Student: There is a cysteine in the middle of this site, on the face of a helix. What protein are we looking at?

Tutor: The target is the EKC/KEOPS complex subunit BUD32 from sordariomyceta, possibly just one domain of it. Nothing here is measured: all structures and binding effects are computational predictions.

Student: Here is the target: MKNIGSTSIIELVRRGVVLKQPITFQAKGLAEKVDRCFSVEPLILQRLGQHPRIVRYLGLEGRALLLGQASHGNLQSYLDNTPETDLRQRIIWCQQLAEAISYIHSRGVVHSDLRPRNILVHETTPGSRDLLLCDFGGSTCDELGLDGGCLRWPLLPPYIWS

And the starting minibinder: MEEEKDEFSISIEEDEDGDRFLVVFVKYGKNESVIALPVGDDDDDDDDELMEDVGNAKKKFESLIQ

Here is the predicted structure of the unmutated complex.
Amino acid sequence: MKNIGSTSIIELVRRGVVLKQPITFQAKGLAEKVDRCFSVEPLILQRLGQHPRIVRYLGLEGRALLLGQASHGNLQSYLDNTPETDLRQRIIWCQQLAEAISYIHSRGVVHSDLRPRNILVHETTPGSRDLLLCDFGGSTCDELGLDGGCLRWPLLPPYIWS
Amino acid sequence: MEEEKDEFSISIEEDEDGDRFLVVFVKYGKNESVIALPVGDDDDDDDDELMEDVGNAKKKFESLIQ
């Protein structure tokens, strides 16, 4: 199973564990963006440590990241495939997102690219659908001098809902 | 005291096309984050119940971070 993002390929390597690998680009600008994201993300994940609302960081394999697998993929795909998800579940998810965002801010981290595609859905206990933050390659942490260089947050929020 | 205050809101917002979103806003010091989740294509006519549920969620989270 293989998922392709703008800077990475995600492959299942064993039950419950995925490998996030950098895409190799010929264009110098894209290659530098990928290198920056992959140098920043493991340091951000180490800064955050293990937390119920954060993707599980298991280490490095070369330049690639070993991460815990989320059972139900990203939130955007989940909502697209499960439109009957009721409003109470969506409100519970807002609580979980606020908890997760408050945690990373308390650790000095700003995600910088929060959207449903960068949020994972995991069955933590039987029948549950719980959210985890992922994709910290564009994140910042001023205390550590880290900046992934992704788009400013928020780039166009009034346009999205106004 | 103000410099370490978490601020939090959950609201329902509507875009220009009439689509509604649950919007989560969190502020910690000078840093702000926001994310929007869709509510769905069809409005439920239970707007009063929705606003009560959103209000309860906000109060519950605020009590947890205090």
């Amino acid at each position: 199973m293989k998922n392709i993002g703008s800077t990475s390929i995600i492959e299942l390597v064993r039950r419950g564990v995925v490998l996030k690998q950098p895409i190799t680009f010929q264009a110098k600008g894209l290659a530098e963006k990928v290198d920056r994201c992959f140098s920043v993300e493991p340091l951000i994940l180490q800064r955050l440590g293990q937390h119920p609302r954060i993707v599980r960081y298991l280490g490095l394999e070369g330049r690639a990241l070993l991460l815990g697998q989320a059972s139900h993929g990203n939130l955007q795909s989940y909502l697209d495939n499960t439109p009957e998800t009721d409003l109470r579940q969506r409100i519970i998810w807002c609580q979980q997102l606020a908890e997760a965002i408050s945690y990373i801010h308390s650790r000095g981290v700003v995600h910088s690219d929060l959207r449903p595609r960068n949020i994972l859905v995991h069955e933590t206990t039987p029948g549950s659908r719980d959210l985890l933050l992922c994709d910290f390659g564009g994140s910042t942490c001023d205390e550590l001098g880290l900046d992934g260089g992704c788009l400013r947050w928020p780039l166009l929020p009034p346009y999205i809902w106004s | 005291m103000e410099e370490e205050k978490d601020e939090f809101s959950i609201s329902i917002e509507e875009d220009e096309d009439g689509d509604r979103f649950l919007v989560v806003f969190v502020k910690y010091g000078k840093n702000e984050s926001v994310i929007a989740l869709p509510v769905g294509d069809d409005d439920d006519d239970d707007d009063d119940e929705l606003m009560e549920d959103v209000g309860n969620a906000k109060k519950k989270f605020e009590s947890l971070i205090q």

How do they meet?

Tutor: The binder has 66 residues, so any higher number belongs to the target. Its three strands lie across the target helix bearing Cys94, Leu97, Ala98, Ile101 and His105, while its own helix runs past Leu87, Arg88, Gln95 and Glu99. Each round makes one or more swaps in the incumbent, the best design so far.

Student: What does L37I do?

Tutor: Predicted binding is essentially unchanged. Leucine and isoleucine both rest against Leu97 from the third strand, one greasy side chain standing in for another. The starting design remains the incumbent.

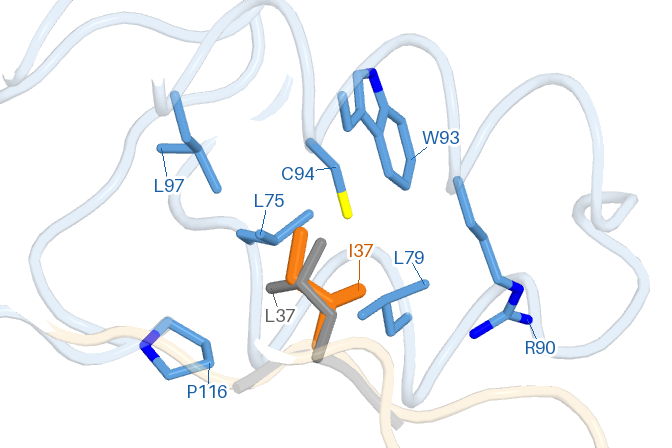
L37I near target Trp93, Cys94 and Leu97, with the old side chain gray, the new one orange and target residues blue. Here and below, any dashes link polar atoms that lie close in one sampled model; the description keeps to bonds found in a majority of the models.

Student: And D45Y, in a binder loop?

Tutor: The predicted effect is neutral. Asp45 has no consistent partner, whereas tyrosine reaches Leu87. Val39 also meets Leu87 and Lys60 meets Gln95, yet these additions bring no clear benefit, and the swap is not kept.

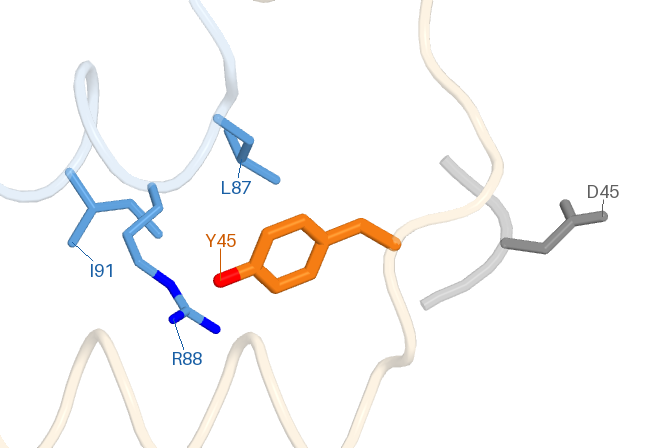
D45Y beside target Leu87, Arg88 and Ile91, with the old binder laid onto the new pose.

Student: What about L22Q, V26I and V34E together?

Tutor: Predicted binding is far weaker, with no reliable placement of the binder. In the incumbent, Leu22 touches Arg90, Ile91 and Cys94, Val26 covers Ala98 and Ile101, and Val34 meets Trp161. Turning two nonpolar contacts polar plausibly hurts, but no single swap can be blamed.

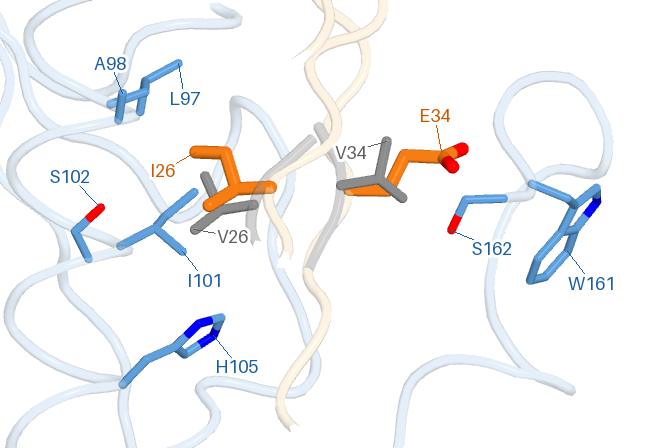
V26I and V34E, with target Ala98, Ile101 and Trp161.

Student: What happens with I10E alone?

Tutor: The design is predicted to bind far more weakly, and its docking becomes uncertain. Ile10, on the first strand, lies against Cys94. Glutamate would probably have to shed its water there without a positive partner to compensate.

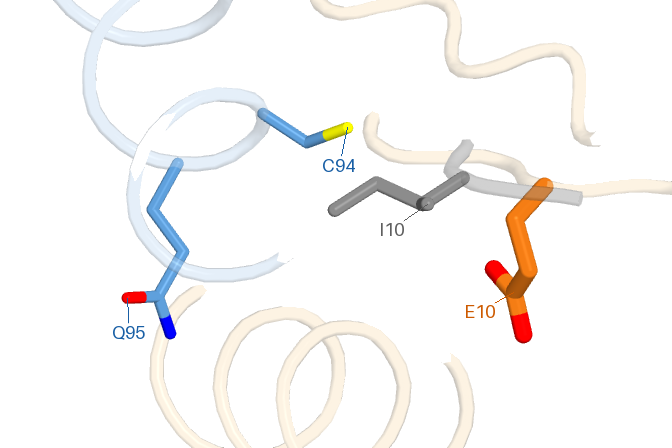
I10E near target Cys94 and Gln95, with the variant laid onto the earlier pose.

Student: How do D15E, V24A, E32L and E49D fare?

Tutor: The predicted effect is negative. Ala24 keeps Cys94 but loses valine's contact with Ala98, and the shorter Asp49 loses the salt bridge to Arg88. Positions 15 and 32 give up faint contacts with Ile160 and His105. The binder shifts, gaining a hydrogen bond from Asp6 to Ser102 but losing the one from Ser33 to His105. Shortening side chains may have loosened the fit.

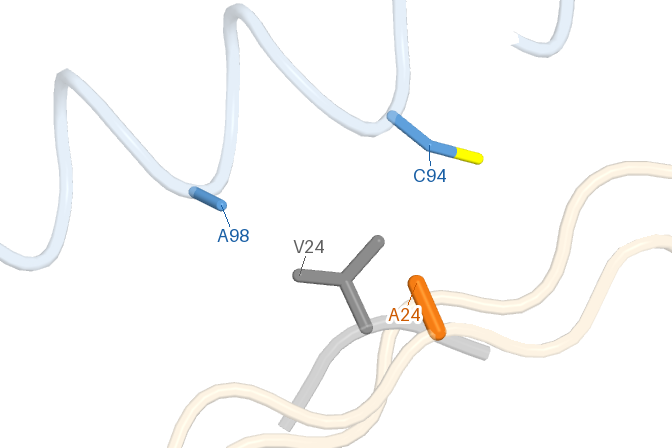
V24A opposite target Cys94 and Ala98.

Student: What about Y28T, on the second strand?

Tutor: Predicted binding is stronger, and this becomes the incumbent. Tyrosine leans on His105 and Ser106. Threonine lets go of Ser106 but stays against His105 and adds a hydrogen bond to it. Its short reach seems to put a hydroxyl where the histidine ring can use it.

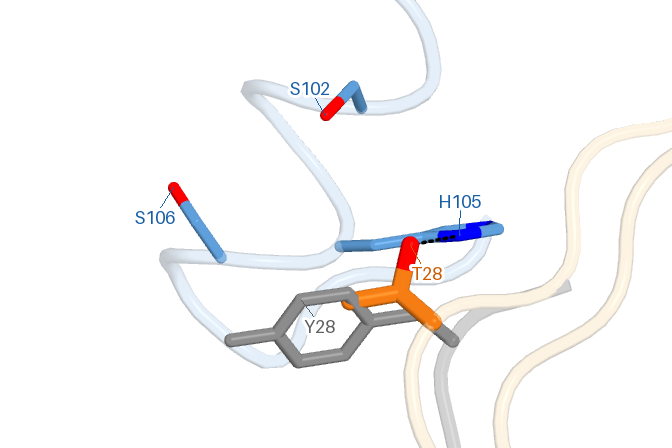
Y28T beside target Ser102, His105 and Ser106.

Student: With Thr28 in place, what do F21W, D45Y and D53M do?

Tutor: This variant is predicted to bind more tightly, so all three carry forward. Where Asp53 touches Ile91, methionine spreads across Leu87, Arg88 and Ile91, as a flexible nonpolar chain can. Tyr45, replacing an unengaged aspartate, lies against Leu87 and Arg88 and hydrogen-bonds to Asp86 and Arg88. Position 21 stays clear of the target. D45Y alone made no difference earlier, so Met53 or the combination may matter, but neither is isolated.

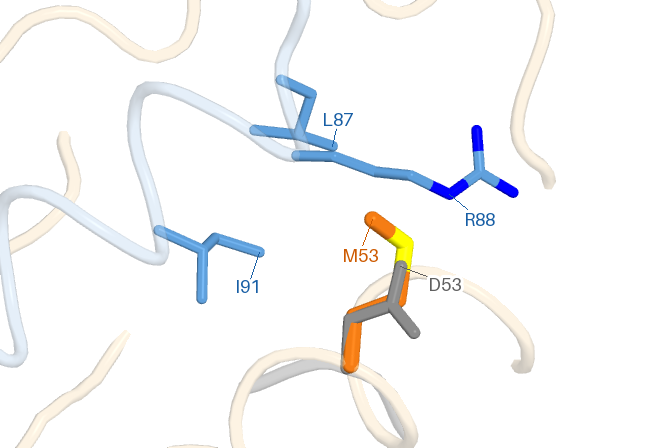
D53M with target Leu87, Arg88 and Ile91.

Student: And I35V, on the third strand?

Tutor: Predicted binding stays about level. Ile35 reaches Leu97, Leu114, Arg115 and Ile119; valine retains only the leucines, and Val34 loses Trp161. A slightly smaller nonpolar group apparently suffices, but the incumbent keeps isoleucine.

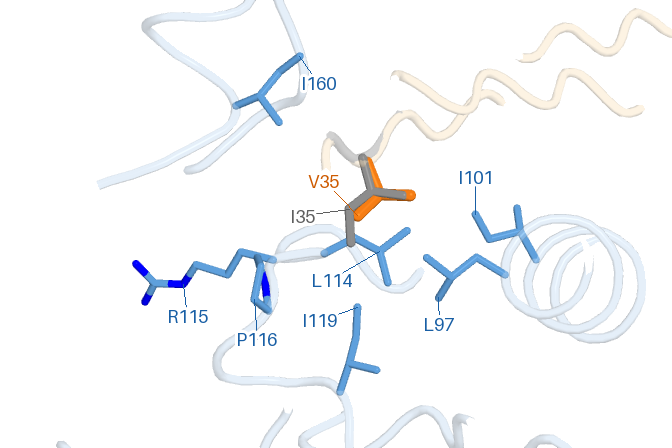
I35V among target Leu97, Leu114, Arg115 and Ile119.

Student: What comes of E13I, N31Q and A36W?

Tutor: The predicted effect is negligible, so none is kept. Ala36 only grazes Pro116, while tryptophan lies along Leu155 through Pro158 and hydrogen-bonds to the Pro154 backbone. Gln31 keeps asparagine's contacts with His105 and Val110 and adds a hydrogen bond to the Gly108 backbone. Position 13 loses a slight touch on Ser162, and Val34 loses Trp161. The contacts don't explain why so much new surface yields so little.

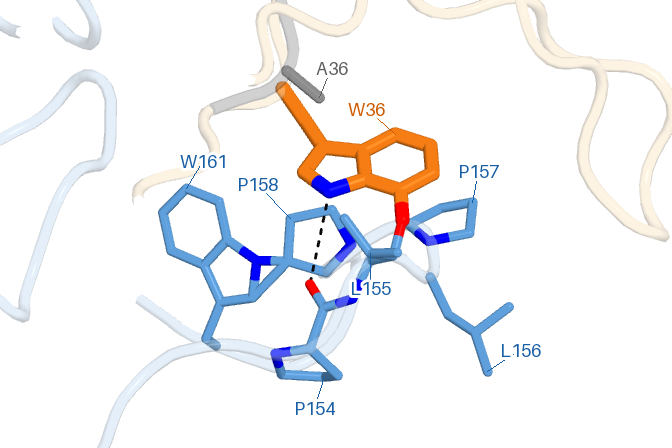
A36W alongside target Pro154, Leu155, Leu156, Pro157 and Pro158.

Student: What about E14W, I35W and V54D?

Tutor: Predicted binding is much weaker, and no dependable complex emerges. Glu14 has no regular partner and Val54 just brushes Ile91, but Ile35 nestles between Leu97 and Ile119. Tryptophan may be too large there, though aspartate could also unsettle the binder's helix.

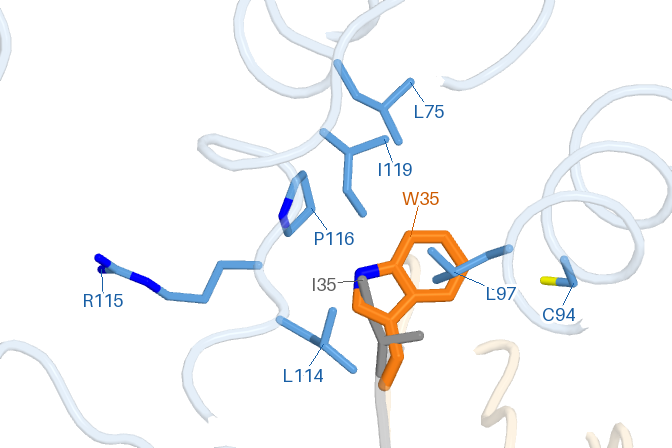
I35W near target Leu97, Leu114, Arg115 and Ile119.

Student: And D6N, L37I, V39L and D42V?

Tutor: The predicted effect is positive, and all four enter the incumbent. Leu37 touches Trp93 and Leu97; isoleucine instead meets Arg90, Trp93 and Cys94. Val42 finds Leu87, which aspartate did not engage. Position 39 still only skims Leu87 and Arg90, and position 6 remains unengaged. Leu22 loses Ile91 and Leu50 loses Leu87. Trading a charge for nonpolar cover at Leu87 may help, but credit is shared, and L37I alone was neutral earlier.

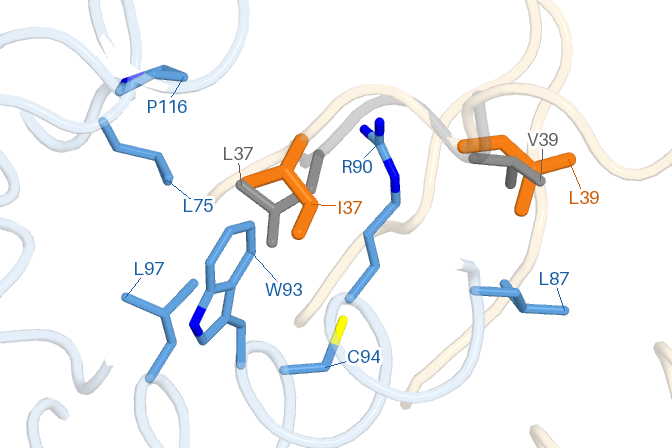
L37I and V39L near target Leu87, Arg90, Trp93 and Cys94.

Student: What does K60E do on the binder's helix?

Tutor: It is predicted to bind about as tightly as the incumbent. Lysine hardly reaches Gln95, whereas glutamate hydrogen-bonds to it. Such a bond may merely replace one to water. Lys60 stays.

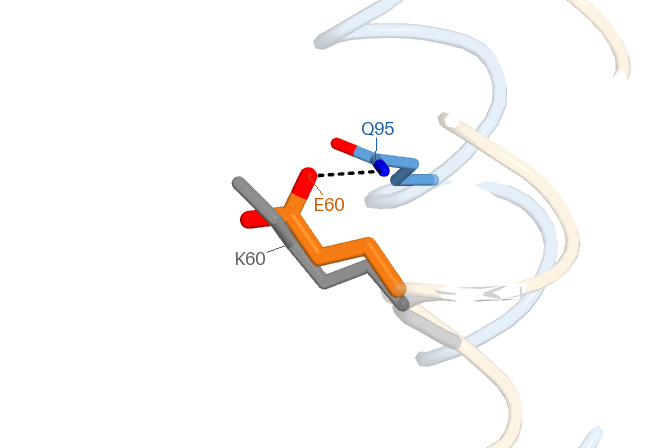
K60E beside target Gln95.

Student: How about F8L, V26H, I35V and I37E?

Tutor: The predicted effect is strongly negative, leaving no trustworthy binding geometry. In the incumbent, Phe8 covers Ala98, Val26 spans Ala98, Ile101 and His105, and Ile37 sits by Trp93 and Cys94. Since I35V alone was tolerated, suspicion falls on the others, especially a charge at 37 or a polar ring at 26.

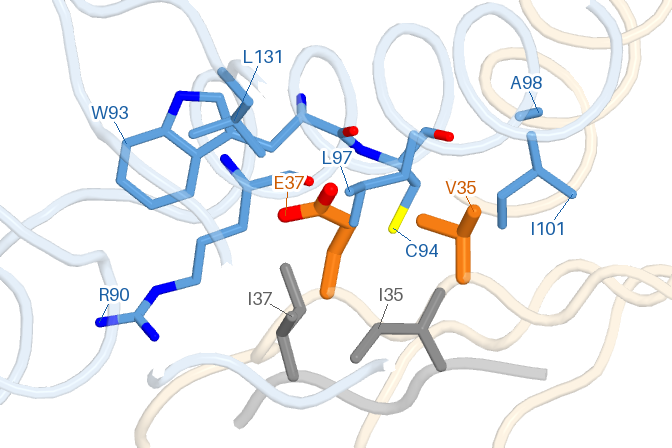
I35V and I37E near target Arg90, Trp93, Cys94 and Leu97, with the variant laid onto the earlier pose.

Student: And I10L, V23I, V24K and S33L?

Tutor: This variant is predicted to bind much more weakly, and cannot be placed with confidence. Lysine brings a charge to where Val24 meets Cys94 and Ala98, and leucine cannot make Ser33's hydrogen bond to His105. Either could be costly. The swaps at Ile10, against Cys94, and the unengaged Val23 look milder but cannot be cleared.

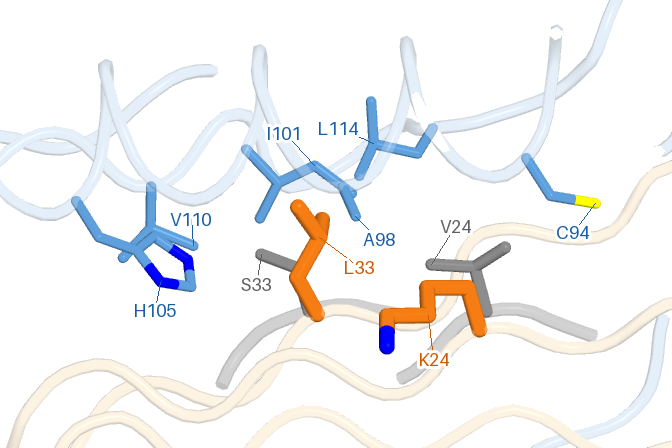
S33L and V24K near target Cys94, Ala98, Ile101 and His105, with the variant laid onto the earlier pose.

Student: What about E13Y, on the first strand?

Tutor: Predicted binding is weaker. Glu13 has no lasting contact, and tyrosine only brushes Pro158 and Ile160. No contact is lost, so the reason is unclear.

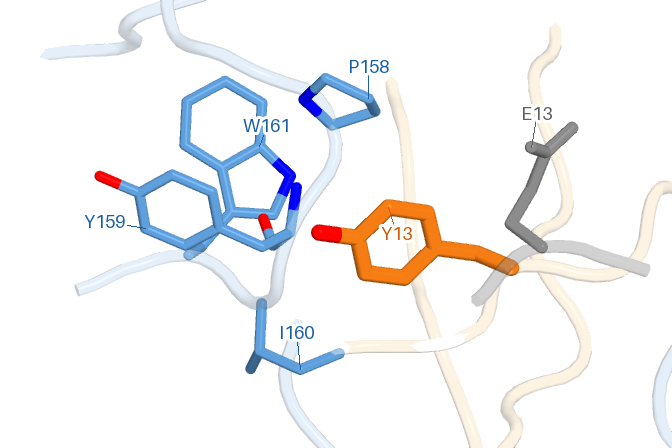
E13Y near target Pro158, Tyr159 and Ile160.

Student: What happens with L22R, I35R, A36G and V42L?

Tutor: Predicted binding is far weaker, with the binder's position unresolved. Arginines replace Leu22, against Arg90 and Cys94, and Ile35, against Leu97 and Arg115. Both would bring positive charge into greasy spots beside target arginines. Glycine at 36, near Pro116, may also loosen the strand, and leucine enlarges the side chain facing Leu87. Their effects cannot be separated.

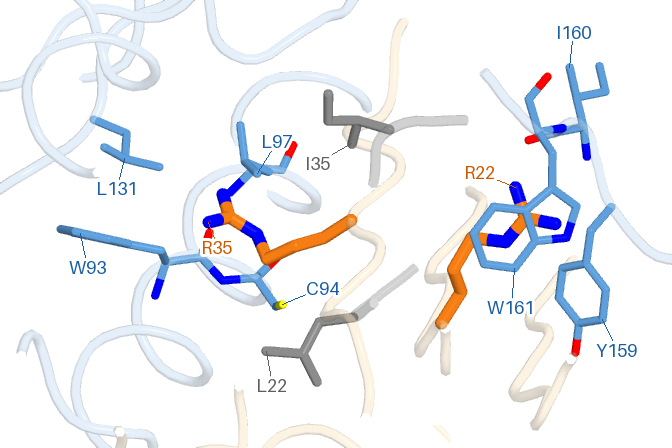
I35R and L22R near target Trp93, Cys94 and Leu97, with the variant laid onto the earlier pose.

Student: And E2S?

Tutor: Predicted binding hardly moves. Neither side chain engages the target from this spot near the binder's amino terminus, and the incumbent stands.

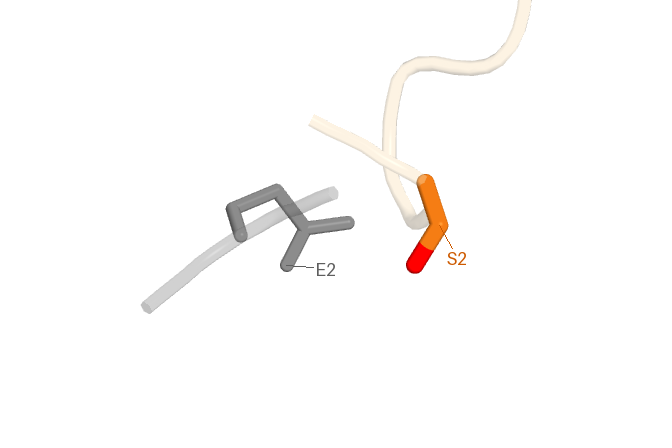
E2S, with the old binder laid onto the new pose and no target residue close enough to draw.

Student: What do I10Q, V23D, V24I and V34W do?

Tutor: The predicted effect is sharply negative. Gln10 loses isoleucine's contact with Cys94, and Ile24 keeps Cys94 but not Ala98. The previously unengaged position 23 now hydrogen-bonds to Tyr159, and Trp34 meets Pro157 and Pro158, where valine only grazed Leu114. Ile37 gains Leu97 but loses Arg90 and Trp93, and Leu22 also loses Arg90. Gains at the edge seem unable to repay losses along the central helix.

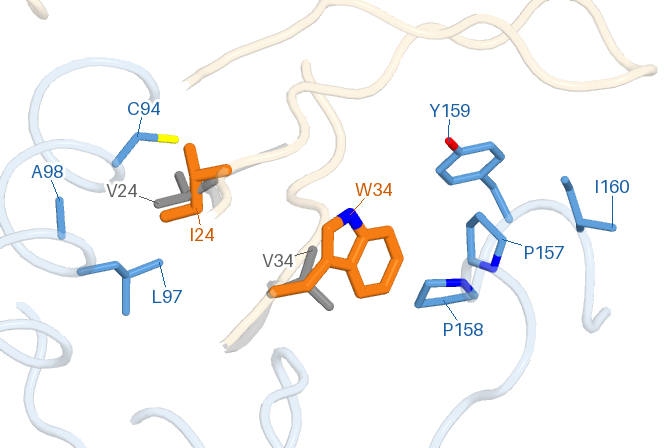
V34W and V24I with target Cys94, Ala98, Pro157 and Pro158.

Student: Which design comes out best overall?

Tutor: The one carrying D6N, F21W, Y28T, L37I, V39L, D42V, D45Y and D53M. It is predicted to bind far more tightly than the start, with a confidently modelled interface.

Its sequence is: MEEEKNEFSISIEEDEDGDRWLVVFVKTGKNESVIAIPLGDVDDYDDDELMEMVGNAKKKFESLIQ

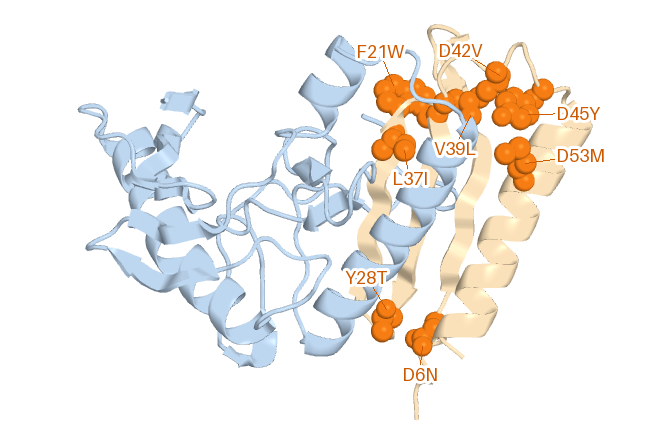
The whole final complex, with the target pale blue, the binder pale orange and side chains that differ from the start as orange spheres.

Student: So what does this target want from a binder?

Tutor: The predictions favor a nonpolar sheet face over the target's Cys94, Leu97, Ala98 and Ile101, supplied by binder Phe8, Ile10, Leu22, Val24, Val26, Ile35 and Ile37. Position 35 accepts isoleucine or valine, and position 37 leucine or isoleucine. At His105 they favor small hydroxyl side chains, Thr28 and Ser33, with threonine the only gain traced to a single swap. Around Leu87 and Ile91 they favor nonpolar cover from Val42, Tyr45 and Met53, though those improved the design only within groups. Pro38's backbone hydrogen bond to Arg90, Ala57 against Gln95 and Phe61 against Ala98 and Glu99 persist from the start, but were never varied.

The predictions argue against charged or polar side chains on that nonpolar face, most directly at position 10, and probably against great bulk at 35. Reaching for the target's stretch from Pro154 to Ile160 adds contacts without any predicted gain in binding.